# Fitting a minibinder to carbon monoxide dehydrogenase

The surface this binder covers on bacterial carbon monoxide dehydrogenase is a helical face bordered by loops, mixing oily, polar and charged side chains. The binder meets it with three helices. All structures and outcomes here are computed predictions, untested by experiment.

Target: MRIAISGKGGTGKTTLSAALAGCYAVNGRKVLAIDADPDGNLANAIGIPQTLAAQIVPVSSMKKLIEERTGTSKDVSGFFKLNPVVGDLLDKFGVLFNGIRFLSIGTVEKGAGGCMCPANILLRNLIQYLLLDKDEGVLIMDMDAGIEHLGRATVRCVNALVVVVEPGQRSVQTARSVERLARDIGIKDILVVCNKIRSPHEYSILTNSLQGLKILGYIPYNEELIEQDLLGKGIVDNPKLRIDIMKIKTALERQVSLTDEQGQTLSLPIQYP

Starting binder: LALEIEDLLLELNDLAVTVNFYYEKGDRRKARWFLRQFEKVFRKNERLVAKSDDPEHHRWYRIFRRFLIEMTRKLSQ

Modelled complex:
């Protein structure tokens, strides 16, 4: 199962990504957690110790590796830009922690979106390789609101795109922007999680603003999670969060199963017999 | 515009990676299916790319044309 998670910075999309990853790992699933957000702190949210997390370098910042794998030091005819070797990068740069395999890939600069530069080619090929791998594991990709790592071909490998929102117009506007970007690349419906909900009234106001979007549920405002984040602590072991995430996980799995039963996926007509 | 063409080139790249992935796995049926999708996108947009002033767009389209020819030959039975 391949889940992409997006949202405005500060909404807690990384909290959802880490908590889902933890929930699946505790249930004995193989988990791959991918940090594809330029402001990402997924390693810390998973609970990787800060001393180990400080040694993790995003693939996007590895200029020497990018040059070697894309052949930019050589003018190569053929497929060097089409098929750089990426199959070993998870083994080389992935970190295993508490049953979660973590990889920081980073992102291409937003102004360079759509660029055929060596860095963008390597990252897209790596993401696509990881999405195409038929390992029975769960892949959770934490991305920014631009969803620049997804394209018309790559969305075919994604089972769900989840957007995290919080109370506030800017977060809702970001979710609508993600909805438009997702439709442009062939995602029919995005799924929404409402975070930092302080009351049923606040939830009702937020869901009215999200009319027409499929809402999986909500995560209550949790002062312990805010404190844990400020202290650089992992959040996957928070008992209140785990309960709320199990509800969201169940709703997510139901949506993915309903899509499969109807012969439709969020990734679209690529499904073959 | 240049951004529209670059998005197209990225789509072709992603399809080509998918074709190569399944070809290397020995799944020729899926490789052929994705190669047909690649060809559809490639042929549909030839005129748009031909109008580009950017030499890199033309260079990438020559690479993709060669890919289409070679993989069609490799996947034909």
């Amino acid at each position: 199962m391949r889940i992409a998670i997006s949202g405005k910075g500060g909404t807690g999309k990384t909290t959802l990504s880490a908590a889902l990853a933890g929930c699946y790992a505790v249930n004995g699933r193989k988990v791959l957690a991918i940090d594809a957000d330029p402001d990402g702190n997924l390693a810390n949210a998973i609970g990787i110790p800060q001393t180990l997390a400080a040694q993790i370098v995003p693939v996007s910042s590895m200029k020497k590796l990018i040059e070697e794998r894309t052949g930019t030091s050589k003018d190569v005819s053929g497929f060097f830009k089409l098929n750089p070797v990426v199959g070993d990068l998870l083994d080389k740069f992935g970190v295993l922690f508490n049953g979660i395999r973590f990889l920081s890939i980073g992102t291409v600069e937003k102004g360079a979106g759509g660029c055929m530069c060596p860095a963008n080619i390597l990252l897209r090929n790596l993401i696509q390789y990881l999405l195409l791998d038929k390992d029975e594991g769960v892949l959770i990709m934490d991305m920014d609101a631009g969803i620049e790592h997804l394209g018309r071909a790559t969305v075919r490998c994604v089972n769900a795109l989840v957007v995290v929102v919080e109370p506030g117009q800017r977060s809702v506007q970001t979710a609508r922007s993600v909805e438009r970007l997702a439709r442009d690349i062939g995602i029919k419906d995005i799924l929404v999680v409402c975070n930092k909900i302080r009351s049923p009234h606040e939830y009702s106001i937020l869901t009215n603003s999200l009319q027409g979007l499929k809402i999986l549920g909500y995560i209550p405002y949790n002062e312990e999670l805010i404190e844990q984040d400020l202290l650089g602590k992992g959040i996957v072991d928070n008992p209140k969060l785990r309960i709320d995430i199990m509800k969201i996980k169940t709703a997510l799995e139901r949506q993915v199963s309903l899509t499969d039963e109807q012969g439709q996926t969020l990734s679209l007509p690529i499904q073959y017999p | 515009l240049a951004l529209e063409i670059e998005d197209l080139l990225l789509e072709l790249n992603d399809l080509a990676v998918t074709v190569n992935f399944y070809y290397e796995k020995g799944d020729r049926r899926k490789a052929r299916w994705f190669l047909r999708q690649f060809e559809k996108v490639f042929r549909k947009n030839e005129r748009l790319v031909a109008k580009s002033d950017d030499p890199e767009h033309h260079r990438w389209y020559r690479i993709f044309r060669r890919f289409l020819i070679e993989m069609t030959r490799k996947l034909s039975q």

The binder has 77 residues, so higher numbers belong to the target. Each round mutates the working design, the best so far, and is compared with it.

## The central helical face and its rim

Q: Is T18→I, in helix 1, expected to enhance or reduce affinity?

A: It is expected to enhance it. T18 hydrogen-bonds to the target's Q128 and rests against L132. Isoleucine gives up the bond, keeps L132 and adds A153, suggesting that this spot rewards nonpolar packing over a hydroxyl. I18 joins the working design.

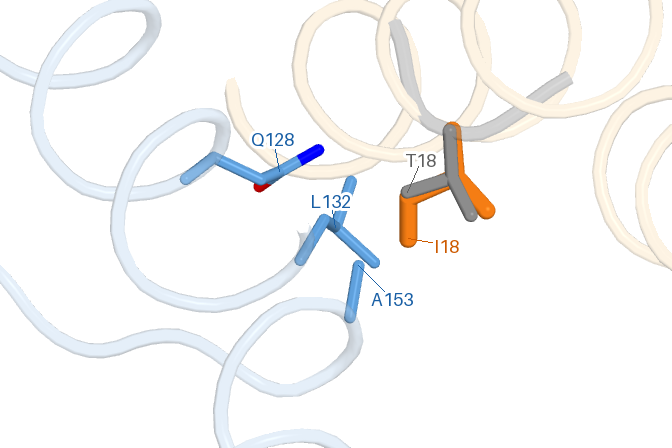
T18→I beside Q128, L132 and A153, with the old side chain gray, the new one orange and the target's residues blue. Only one of the repeated predictions is pictured each time, with dashes for its possible hydrogen bonds; only those that persist from model to model count as bonds in the text.

Q: If K30→R were adopted in helix 2, would it be worth keeping?

A: Not especially; predicted binding barely changes. Both long, positive side chains only graze the target's Y272, so K30 stays.

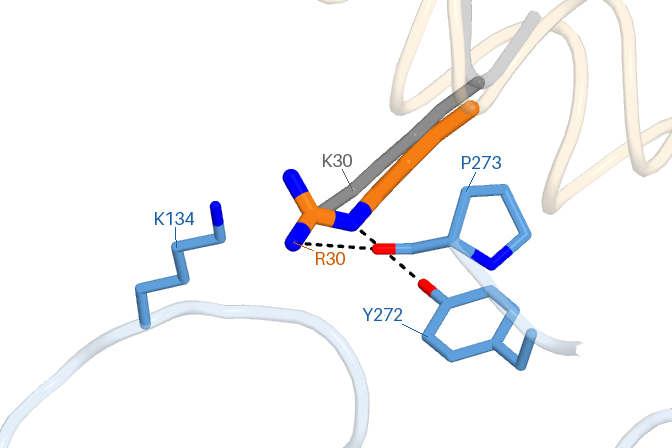
K30→R near the target's K134, Y272 and P273.

Q: Suppose we swap in L9→M/K30→L/R59→E/W60→L. Is that an upgrade?

A: No, a predicted downgrade, and it is dropped. M9 keeps the target's M116, but L30 loses Y272. In helix 3, E59 loses arginine's contact with F79 and its hydrogen bond to the G78 backbone, while L60 trades F80 for L82. The binder also shifts, so blame is hard to assign.

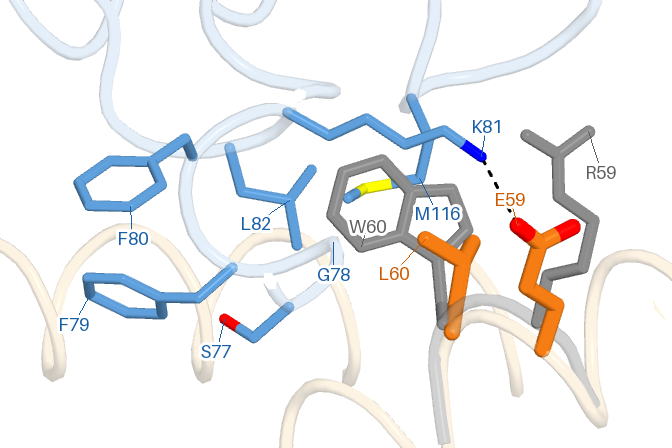
W60→L and R59→E by the target's G78, F79, F80, L82 and M116.

Q: Rate V17→E/F21→Q/K30→R/R59→S: helps, hurts or neutral?

A: It is predicted to hurt and is discarded. E17 adds the target's N83, but Q21 loses D133, S59 lets go of the target, and R30 sits near the like-charged K134. Making helix 1 polar beside Y129 and L132 plausibly costs hydrophobic packing.

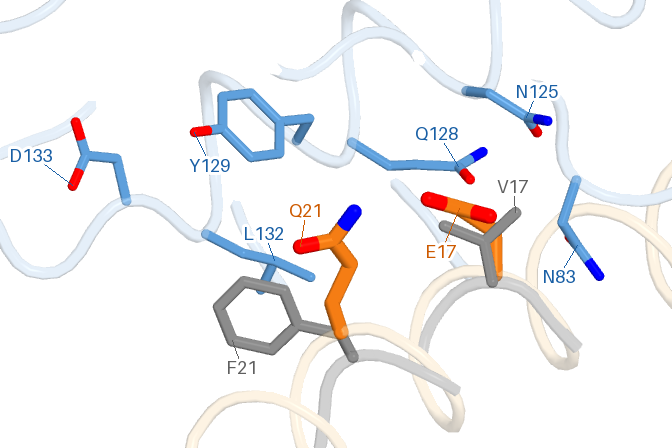
V17→E and F21→Q facing the target's N83, N125, Q128, Y129 and L132.

Q: Should K30→M raise or lower affinity?

A: It is expected to lower it, so lysine remains. The faint touch on the target's Y272 disappears, as does the binder's F64 contact with M116. Since arginine is tolerated, positive charge may matter here, though the contacts do not show why.

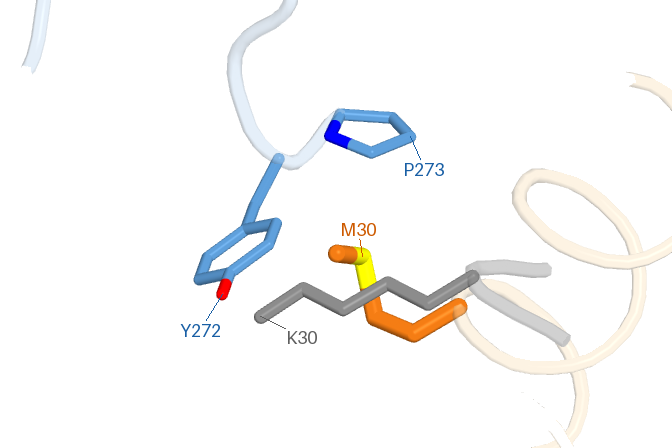
K30→M near the target's Y272 and P273.

## Around R152 and R156

Q: Would L9→I/E11→M/K30→V/F34→E be worth adopting?

A: No, predicted binding declines sharply. I9 still meets the target's M116, but M11 cannot keep glutamate's salt bridge to R152, and V30 makes no lasting contact. E34 exchanges aromatic packing on R156 and Y272 for a salt bridge to R156. The binder shifts, and the new charge pair evidently fails to offset the combined changes.

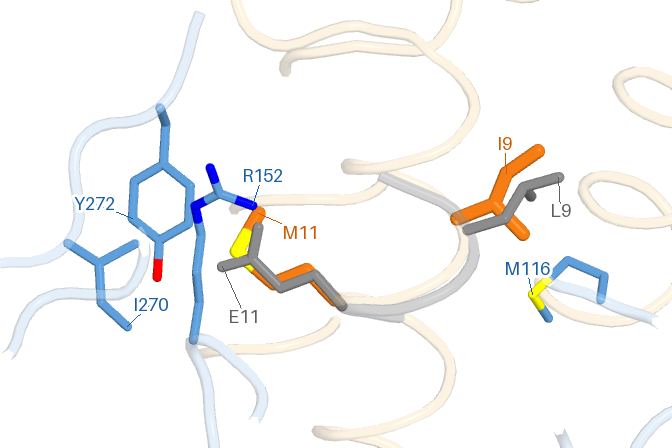
E11→M and L9→I with the target's M116, R152 and Y272.

Q: Suppose D7→I goes into helix 1. An upgrade?

A: No, a modelled downgrade, so D7 stays. Aspartate forms a salt bridge with the target's R152, whereas isoleucine finds no steady partner. An acid seems better suited than an oily group to this spot near an arginine.

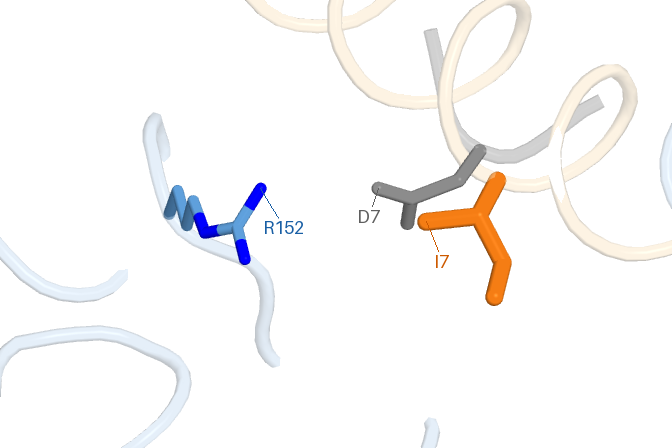
D7→I beside the target's R152.

## The Y129 patch and neighboring loops

Q: How does V17→F/W60→F rate: helpful, harmful or neutral?

A: Helpful, by prediction, and both mutations are carried forward. V17 touches the target's N125 and Q128; the larger ring also reaches V86 and Y129. F60 retains M116 but loses F80, and the binder's N13 loses its hydrogen bond to N125. Fuller packing at 17 is a likely explanation, though neither mutation is tested alone.

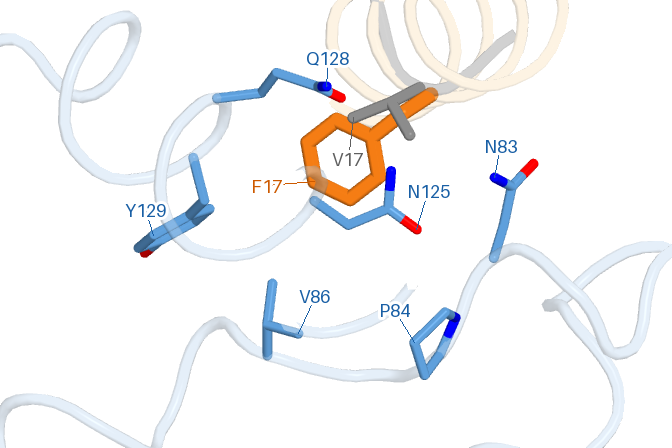
V17→F among the target's V86, N125, Q128 and Y129.

Q: Is L9→Q/F17→V/I18→T/I63→M expected to strengthen or weaken binding?

A: It is expected to weaken it and is set aside. Reverting 17 and 18 gives up the target's V86, Y129 and A153. Q9 only brushes M116, and M63 loses F80. Hydrogen bonds from T18 and N13 return while D14 loses its own to Q128, an exchange that apparently cannot replace the packing.

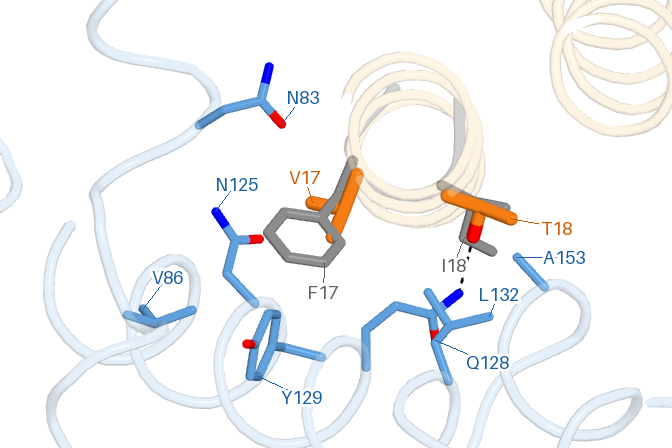
F17→V and I18→T opposite the target's V86, Q128, Y129, L132 and A153.

Q: If we made L10→F/E11→K/F21→P/F64→Y, would we keep it?

A: No, computed binding falls steeply. F10 loses leucine's contacts with the target's C115, M116 and R124, and K11 forfeits the R152 salt bridge. P21 loses L132, and Y64 moves from M116 to L82. The binder shifts, breaking the D14–R124 salt bridge too. Proline may distort helix 1, but its share cannot be separated out.

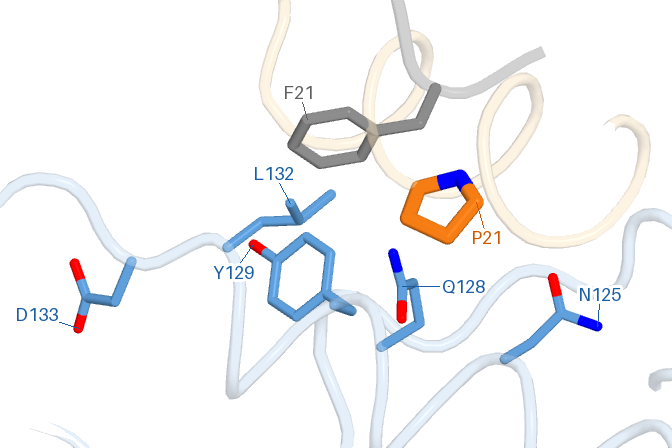
F21→P near the target's Q128, Y129 and L132.

Q: Would swapping in N13→K/E24→W/F64→I/F67→E be an upgrade?

A: No, a predicted downgrade, and none is kept. K13 adds the target's L82 and a hydrogen bond to N125, while position 24 stays out of contact. I64 trades M116 for L82, and E67 loses phenylalanine's hold on F80. Removing two rings from helix 3 may outweigh the gains.

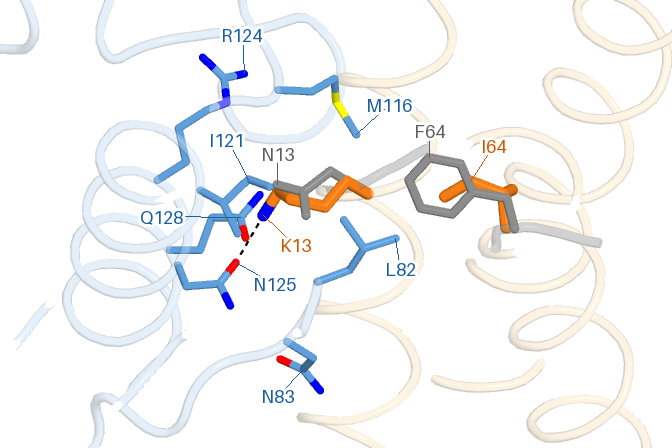
N13→K and F64→I with the target's L82, M116, I121 and N125.

Q: Rate R59→K: does it help, hurt or do neither?

A: Neither, in the prediction. In this working design R59 has no stable target contact, and lysine preserves the charge without finding one. R59 stays.

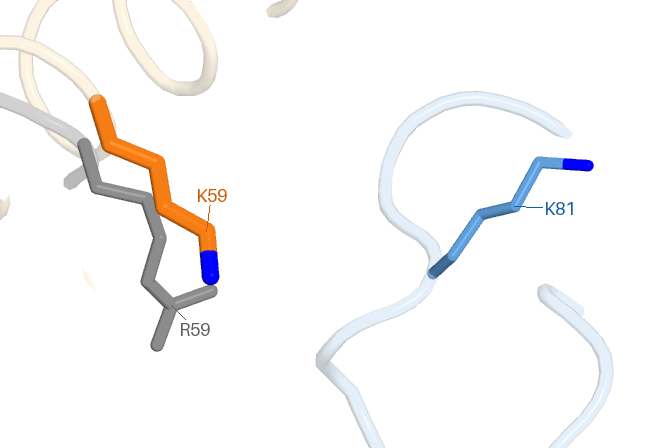
R59→K near the target's K81.

Q: Is E6→T/A16→L/D54→N/I63→Q expected to be affinity-enhancing or affinity-reducing?

A: Enhancing is the expectation, and all four enter the working design. T6 keeps the target's C115, and L16 settles against N83, which alanine hardly reaches. N54, in a loop, remains out of contact, while Q63 keeps L82 and exchanges F80 for F79. Better filling at 16 or the removal of two negative charges could contribute. The gain comes despite D7 and E11 losing their R152 salt bridges.

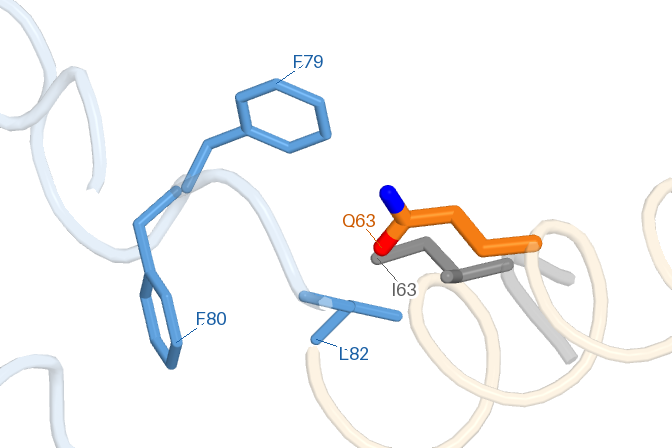
I63→Q against the target's F79, F80 and L82.

## From M116 across to L132

Q: Would L9→Q be worth keeping on its own?

A: Not really; modelled binding is about the same, and L9 stays. Glutamine lies against the target's M116 as leucine does. Both R152 salt bridges return without a net benefit, suggesting they are not decisive in this design.

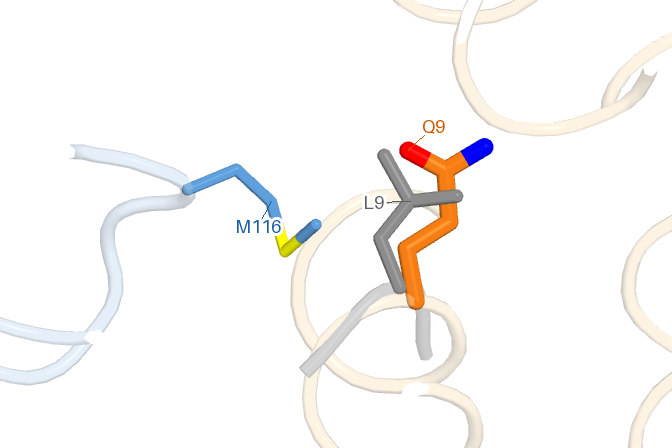
L9→Q beside the target's M116.

Q: Suppose we try T6→V/L9→I/F17→Y/F64→M. Is it an upgrade?

A: No, a large predicted downgrade, and it is rejected. V6 adds the target's M116, but I9 only skims it, and M64 loses L82. Y17 gains L132 while leaving V86, N125 and Y129, and the binder shifts. Tyrosine's hydroxyl may fit poorly where phenylalanine sits, though the other mutations could be responsible.

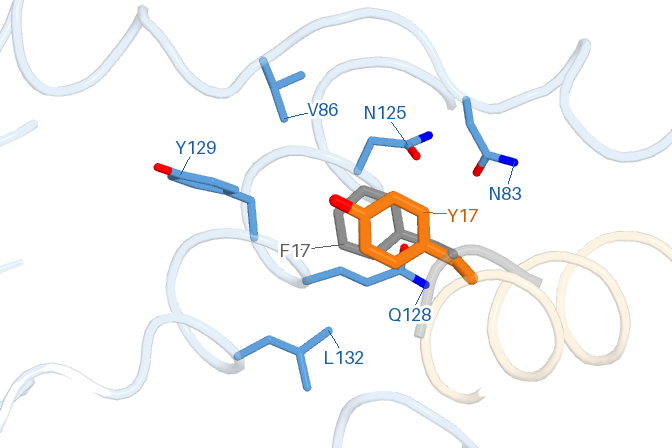
F17→Y among the target's V86, N125, Q128, Y129 and L132.

Q: Rate I18→L/F34→V: helps, hurts or neutral?

A: Predicted to be neutral, so the working design stands. L18 keeps the target's L132 but loses A153, and V34 gives up only a glancing touch on Y272. The binder's F17 also loses V86. Position 18 seems to tolerate either oily side chain.

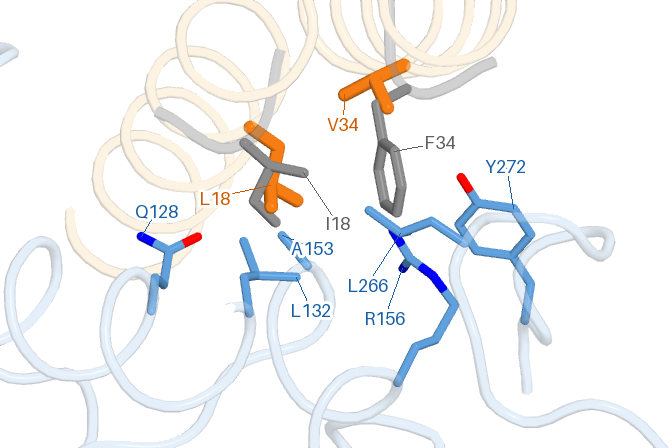
I18→L and F34→V near the target's L132, A153, R156 and Y272.

## What this target wants

The best design carries E6→T/A16→L/V17→F/T18→I/D54→N/W60→F/I63→Q. It is predicted to bind far better than the start, with a confidently modelled interface.

Final binder: LALEITDLLLELNDLLFIVNFYYEKGDRRKARWFLRQFEKVFRKNERLVAKSDNPEHHRFYRQFRRFLIEMTRKLSQ

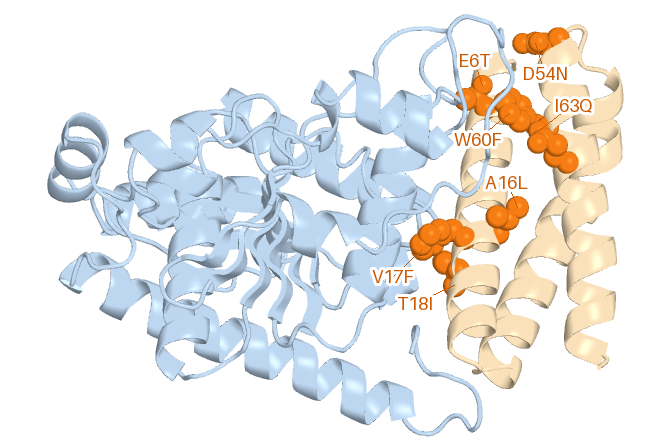
The final complex, with the target pale blue, the binder pale orange and side chains that differ from the start as orange spheres.

The predictions favor a hydrophobic stripe on binder helix 1: phenylalanine at 17 against the target's N125, Q128 and Y129, isoleucine or leucine at 18 against L132, and phenylalanine at 21 across Y129 and L132. Only the gain from isoleucine at 18 is isolated. Alongside, L10 meets M116 and R124, L16 meets N83, and acidic D14 pairs with R124, although D14 is never varied. On helix 3, the favored design sets F60 and F64 against the patch formed by F80, L82 and M116, with Q63 beside F79.

At the edges, the predictions favor aspartate over isoleucine at 7 and lysine or arginine over methionine at 30, while 9 accepts glutamine and 59 lysine. They caution against proline within helix 1, polar replacements at 17 and 21, and stripping rings from helix 3, all on the evidence of combined mutations. Here, an extra hydrogen bond or salt bridge does not reliably improve predicted binding, especially when packing is lost along the way.